Designing a minibinder against a RidA family protein

The chemical problem at this site was to cover two different kinds of surface with one small protein. The target, a RidA family protein, offered a strand edge with backbone groups available for hydrogen bonding, and beside it a helical face where greasy side chains lay among histidine, serine, threonine and lysine. None of the binders here was made or tested, so all structures and binding effects are computed predictions.

Target sequence: MNTVEVPEDSEIFGKTLSAFESFGYSAAVRSHGHLFIAGTIGRRPDSTIPEGIEEQTEIAIRKLREILRLEGLDLSALVDVTSYHVDIHQHLSGFTKAKSRLIQPPYPTWSLIGVSGLASPGLLVEIRATAAYPDGS

Starting binder, 66 residues: DPNQKYKVKNTITMRDKKTGYEEIMTVYYSNATEKKIQRRVKYQKEMLEQDFPDKEITITYKKYLQ

A model of the two together, with the target as the first chain:
Amino acid sequence: MNTVEVPEDSEIFGKTLSAFESFGYSAAVRSHGHLFIAGTIGRRPDSTIPEGIEEQTEIAIRKLREILRLEGLDLSALVDVTSYHVDIHQHLSGFTKAKSRLIQPPYPTWSLIGVSGLASPGLLVEIRATAAYPDGS
Amino acid sequence: DPNQKYKVKNTITMRDKKTGYEEIMTVYYSNATEKKIQRRVKYQKEMLEQDFPDKEITITYKKYLQ
């Protein structure tokens, strides 16, 4: 099975787990030595959305980290990241501060894209990432 | 033309002052005049330097006609 399934009892995802079935997508898919990870967002396990960019960023990255952990990986496996930002110019500094607390060298590529909105009101960031499995050679 | 709007590739490099290790982030946006681009770069640098005194912040950009 090439799809990654988040366990039903995940404390990190909580009530937000229902989105995978409800909207018909996978948390991640394995293909050709890489892990393609669906966009993660800053929604709390109880489905509330923090007002601030720092907490939303931390939640989104912790969800990435949990998906990686389920695959025996950690954040250092990230190779290519794109994040999508509402009000990017206002929130860039706070996003960077939160990201720096979690993302350590060696760094993946990272592009930041300003958007007019994300799927729910109040969402400020969504992070789409690809990771690589270790080369066994 | 001060009213000309551009697509922008805005590159932020954060270099650790002690180790020299670099983190590079690229911000893409559009519909920005030269004045707006410069204002945003100034703001980016001021805020990042305030938050990361241990880093050297370099911000460059390329602009493209839309």

In the starting model, the binder's second strand paired with the target's strand through the backbones of binder Thr26 and Tyr28. The binder's helix lay against the target's helical face, from His89 toward Thr96, and binder Glu23 formed a salt bridge with target Lys99. Each candidate was built from, and compared with, the best design so far, which I'll call the reference. Substitutions always refer to the binder.

Here's my read on the first candidate, Lys7 to Tyr: probably no real difference in predicted affinity. This position in the binder's first strand made no steady contact with the target as either residue, so the new ring had nothing to bind. Binder Val27 picked up a contact with target Leu112, to no evident benefit, and the starting design remained the reference.

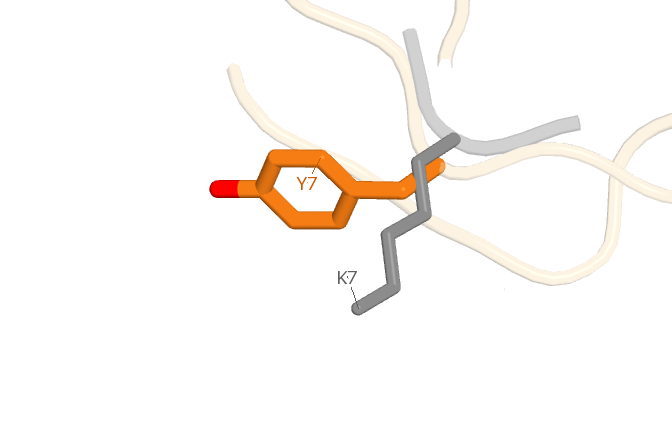
Lys7 to Tyr, with no target residue near enough to draw; the close-ups show old side chains in gray, new ones in orange and target residues in blue. In every panel, a dashed line is a polar contact in that particular model; some don't hold up in repeat predictions, and the text doesn't count them.

Under Asp51 to Ser, predicted affinity for the target went down. Asp51, on the binder's helix, had only grazed target Ser93 and Lys97, and the serine version could not be placed on the target with confidence. Perhaps serine was too short to serve this polar patch, though such faint contacts were thin evidence. Asp51 stayed.

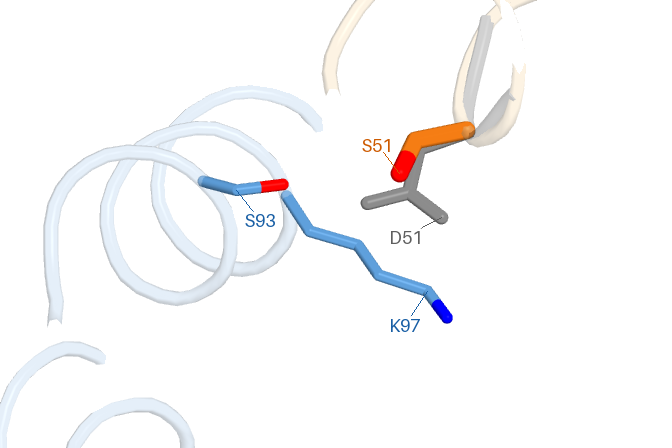
Asp51 to Ser, overlaid on the earlier pose, with target Ser93 and Lys97.

The predicted effect of Arg40 to Tyr together with Gln50 to Asn was that binding got much stronger. Both positions were on the binder's helix. Arg40 had hydrogen bonded to target His89 and rested against it, and tyrosine kept only the packing. Position 50 had no steady contact before or after. Elsewhere, binder Val27 met target Leu112, Leu48 met target Ser93, and Gln44 hydrogen bonded to the backbone of His89. An aromatic ring is a plausible partner for histidine, but this candidate alone could not divide the credit. Both substitutions went into the new reference.

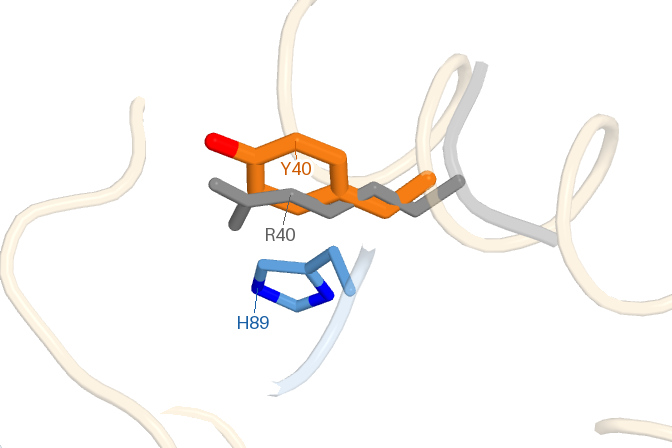
Arg40 to Tyr beside target His89.

My read on Val27 to Met was a probable gain in modelled affinity. From the binder's second strand, valine had touched target Ile88 and Leu112. Methionine kept those and also reached Leu92, suggesting that its longer, flexible chain filled more of the hydrophobic patch between the target's helix and strand. This candidate became the reference.

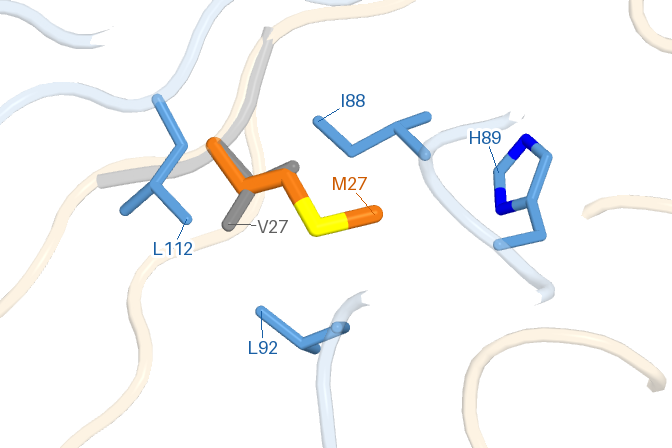
Val27 to Met among target Ile88, His89, Leu92 and Leu112.

With Met47 to Ser and Leu48 to Tyr, computed affinity fell sharply. In the binder's helix, Met47 had brushed target Ser93 and Leu48 had sat against Thr96. The candidate had no reliable docked position. Tyrosine may have been too bulky for the space, or removing methionine may have cost something; the two could not be separated, and neither was kept.

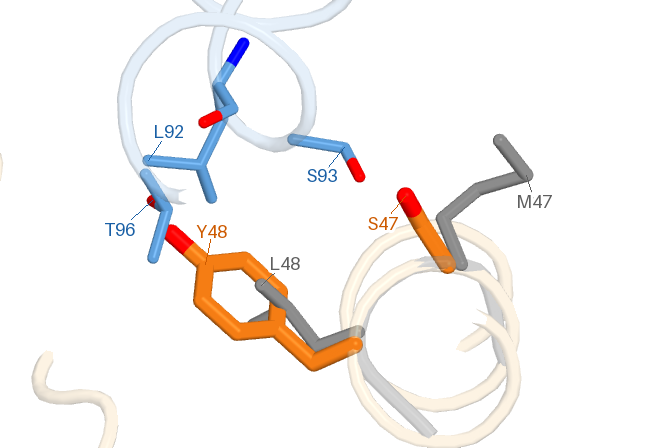
Leu48 to Tyr and Met47 to Ser, overlaid on the earlier pose, near target Leu92, Ser93 and Thr96.

The expected effect of Glu22 to Lys was that binding got neither stronger nor weaker. Both side chains, on the binder's second strand, only skimmed target Tyr107. Reversing the charge presumably mattered little because the position was so peripheral. The reference stood.

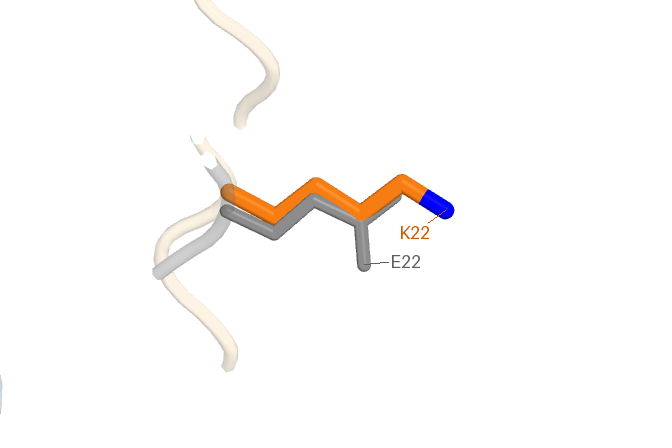
Glu22 to Lys, with no target residue in drawing range.

For Tyr28 to Trp plus Tyr40 to His, my read was a large loss in predicted affinity. Trp28 preserved the backbone hydrogen bonds to target Leu112 and Gly114 and the packing on Ile113, while His40 still lay against target His89. Binder Thr26 went from hydrogen bonding with target Ser111 to simply touching it, and binder Ile12 and Met27 gained contacts with Leu92 and His89, respectively. Those shifts did not clearly explain so large a drop or identify the substitution responsible. Both tyrosines stayed.

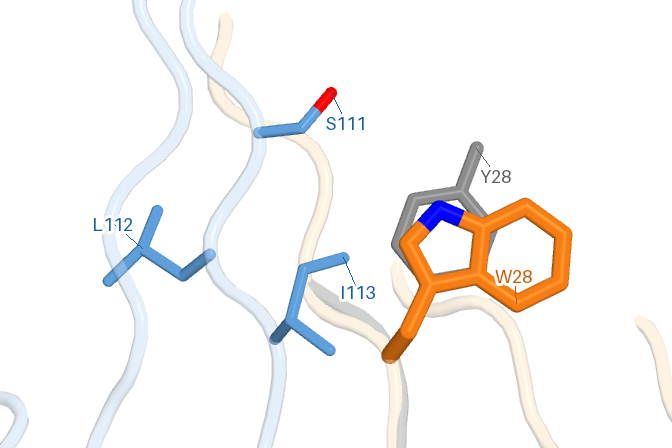
Tyr28 to Trp alongside target Ser111, Leu112 and Ile113.

Under Tyr21 to Arg with Gln44 to Arg, expected affinity went down steeply. Tyr21, on the second strand, had lain against Pro105 and Tyr107 in a target loop. Gln44, on the helix, had touched target Leu92 and hydrogen bonded to the His89 backbone. No trustworthy complex emerged with the arginines. Long, charged chains could have been awkward on either surface, and the pair was dropped.

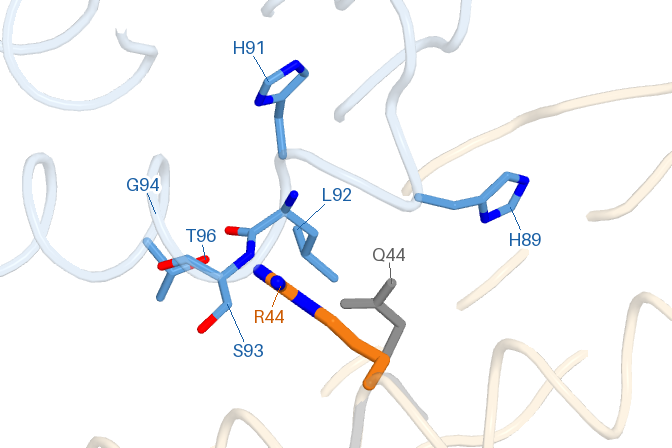
Gln44 to Arg, overlaid on the earlier pose, facing target His89, Leu92, Ser93 and their neighbors.

The predicted effect of Tyr40 to Arg was that binding got much weaker. Tyrosine had packed against target His89, and restoring the original arginine left the binder's placement uncertain. Since Asn50 was still present, this pointed to Tyr40 as the useful half of the earlier double substitution. I inferred that His89 was better served by a broad ring than by a flexible cation, even one able to hydrogen bond. Tyr40 was retained.

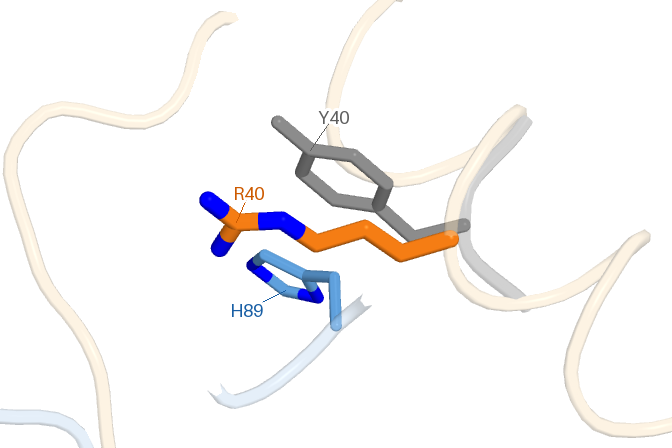
Tyr40 to Arg, overlaid on the earlier pose, next to target His89.

Here's my read on Met27 to Leu: probably a loss in computed affinity. Leucine held on to target Ile88 and Leu112 but missed Leu92, as valine had. A new backbone hydrogen bond from binder Met47 to target Ser93 did not compensate. The shorter, branched chain apparently covered the patch less well, so methionine remained.

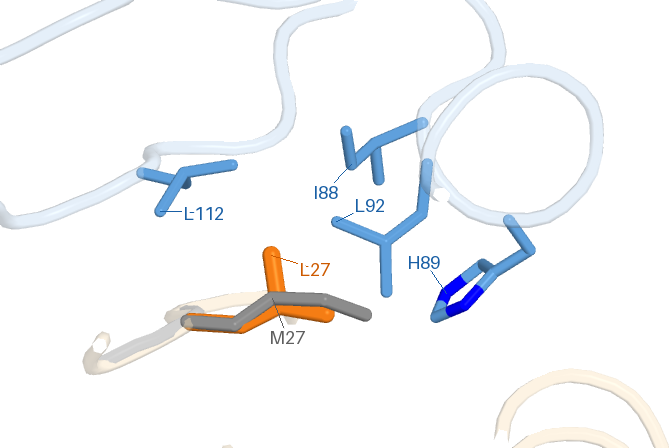
Met27 to Leu with target Ile88, His89, Leu92 and Leu112.

Under Ile12 to Lys and Tyr21 to Phe, predicted affinity dropped a long way. Ile12, on the binder's first strand, had been at the fringe of target Leu92, and Tyr21 had covered Pro105 and Tyr107. The model could not settle on a confident binding arrangement. A charge beside the greasy Leu92 seemed the likelier problem, since phenylalanine kept the ring, but the missing hydroxyl could not be cleared of blame. Neither was adopted.

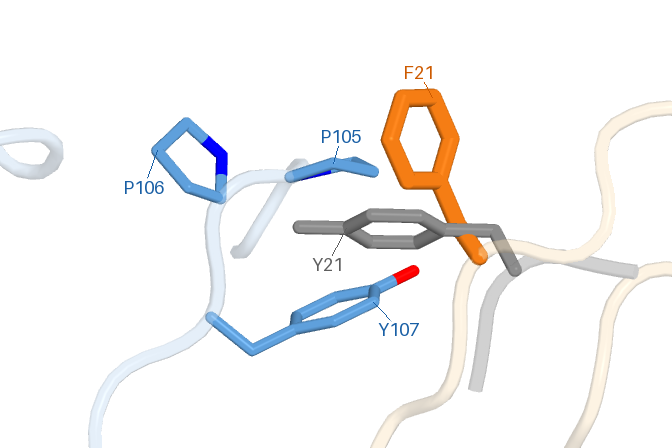
Tyr21 to Phe near target Pro105, Pro106 and Tyr107.

The likely effect of Met25 to Arg was that modelled binding got far weaker. Methionine had extended from the second strand to target Leu112 and Lys99, and with arginine there was no convincing docked structure. It probably put a positive charge next to the lysine while giving the leucine a poorer partner. Met25 stayed.

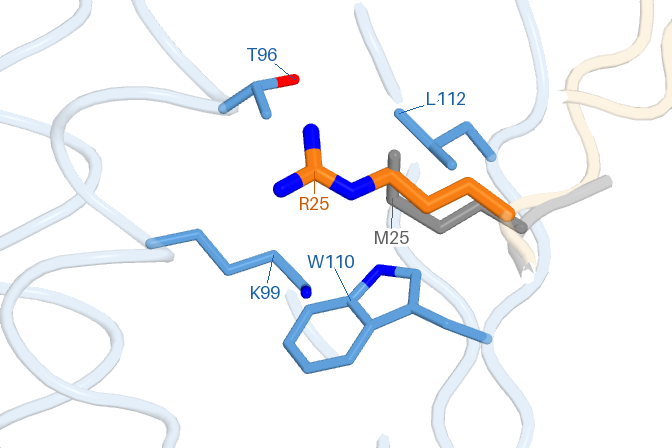
Met25 to Arg, overlaid on the earlier pose, among target Thr96, Lys99, Trp110 and Leu112.

I read Leu48 to Ala as a large loss in predicted affinity. Leucine had packed from the binder's helix onto target Thr96, and cutting it back to a methyl group left the complex poorly defined. With no second substitution involved, the loss belonged to this position. Alanine likely left a gap over Thr96, and may also have loosened the binder's own core. Leucine was kept.

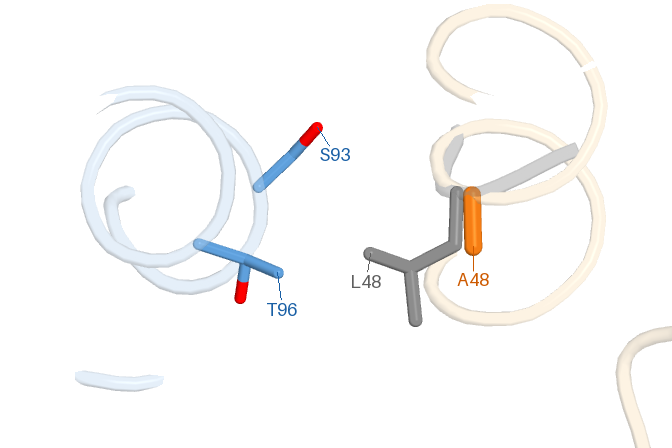
Leu48 to Ala, overlaid on the earlier pose, opposite target Ser93 and Thr96.

Under Tyr43 to Lys, computed affinity held steady. This helix tyrosine had made only glancing contact with target His89, and lysine made no lasting contact at all, while binder Ile12 settled against target Leu92. Unlike the ring at position 40, this one seemed dispensable. The reference was unchanged.

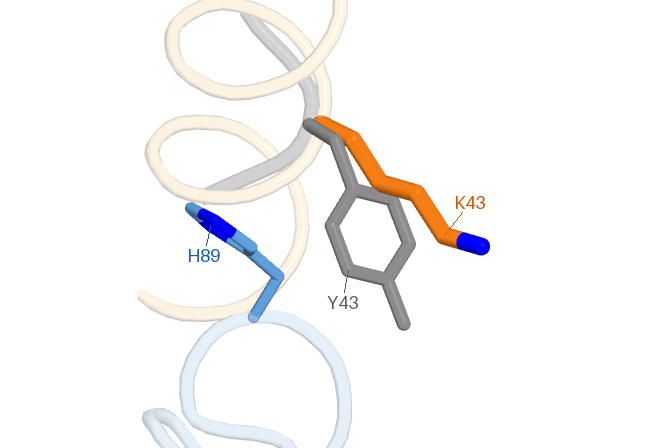
Tyr43 to Lys near target His89.

The expected effect of Met27 to Ile was a major weakening of binding. Isoleucine touched target Ile88, Leu92 and Leu112 just as methionine had, although binder Thr26 lost its hydrogen bond to target Ser111. Reaching Leu92 was evidently not enough. Branching near the backbone may have disturbed the fit of the paired strands, which would also suit methionine's advantage over valine, but the contacts did not establish that. Met27 was retained.

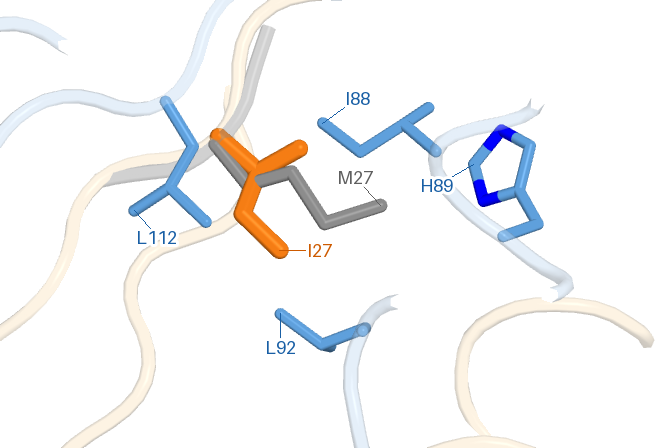
Met27 to Ile surrounded by target Ile88, His89, Leu92 and Leu112.

My read on Asp51 to Gln was probably no real change in modelled affinity. By this stage, Asp51 hydrogen bonded to target Ser93 and rested against Lys97. Glutamine kept the Lys97 contact without the hydrogen bond, and binder Gln44 gained packing on target His89. Taken with the serine result, this suggested that enough polar bulk mattered more here than negative charge. Asp51 remained in the reference.

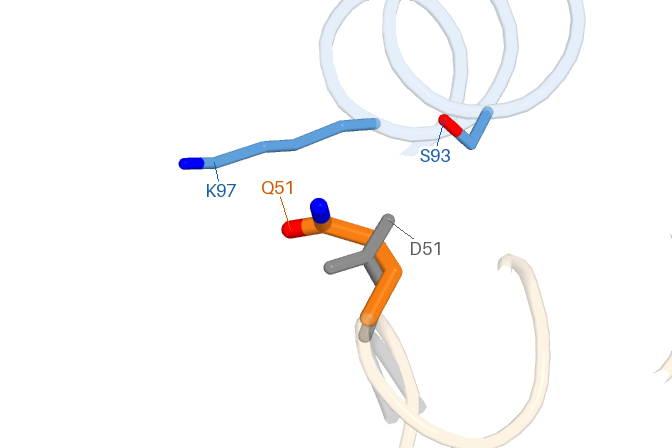
Asp51 to Gln beside target Ser93 and Lys97.

Under Tyr40 to Phe, predicted affinity went down. Phenylalanine still packed against target His89, so the difference lay in the hydroxyl. I could point to no hydrogen bond from that group to the target; it may have added coverage or suited a partly solvated spot. Tyrosine stayed.

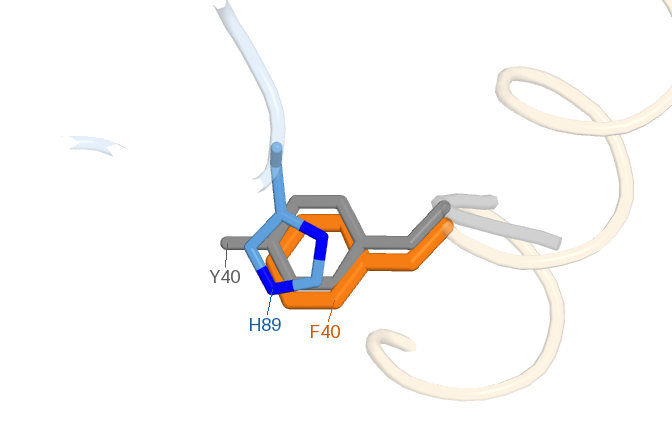
Tyr40 to Phe against target His89.

The likely effect of Gln44 to Ala was that predicted binding got stronger. Glutamine had hydrogen bonded to the backbone of target His89 and packed on Leu92, whereas alanine lost the bond and hardly reached Leu92. Binder Ile12 now packed there, although that contact had appeared in other candidates without a gain. Alanine favors helices, and it may also have spared the cost of burying a polar amide beside the leucine. This substitution was carried forward.

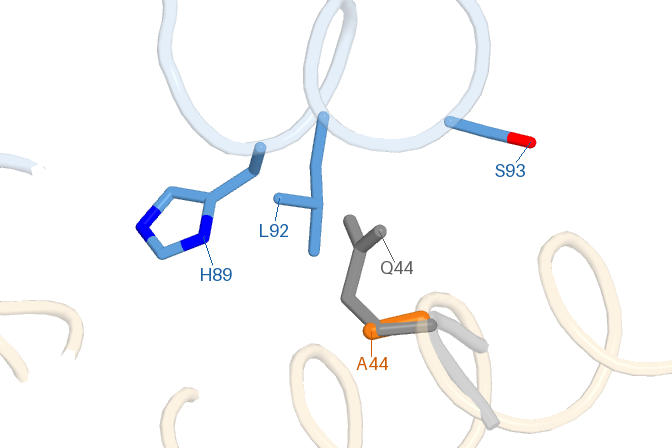
Gln44 to Ala facing target His89, Leu92 and Ser93.

That last candidate was the best overall, combining Val27 to Met, Arg40 to Tyr, Gln44 to Ala and Gln50 to Asn. Its interface was modelled with confidence, and its predicted binding was far stronger than that of the starting design.

Final binder: DPNQKYKVKNTITMRDKKTGYEEIMTMYYSNATEKKIQRYVKYAKEMLENDFPDKEITITYKKYLQ

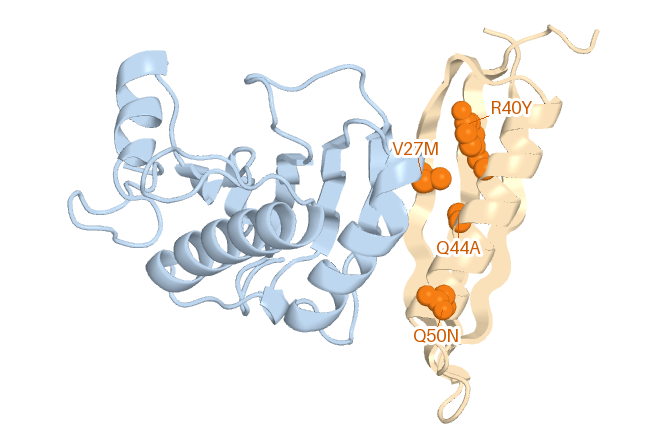
The whole final complex, with the target in pale blue, the binder in pale orange and side chains that differ from the start as orange spheres.

For this target, the predictions favored a paired strand with well-fitted hydrophobic side chains beside it. Binder Thr26 and Tyr28 supplied the backbone pairing along target Trp110, Leu112 and Gly114. Methionine at 27 suited the patch of target Ile88, Leu92 and Leu112, and methionine at 25 suited Leu112 and Lys99. On the binder's helix, the favored choices were tyrosine at 40 against target His89, small alanine at 44, leucine at 48 over Thr96, and aspartate or glutamine at 51 near Lys97. Binder Ile12, Met14, Tyr21, Tyr29, Phe52 and the Glu23 salt bridge completed the interface, though none was varied alone.

The predictions argued against branched side chains at 27, arginine at 25 or 40, removing the hydroxyl at 40, and shrinking 48 or 51, while the swaps at 7, 22 and 43 made little difference. At positions 40 and 44, they favored side chains that fitted the surface over ones that offered the target a hydrogen bond.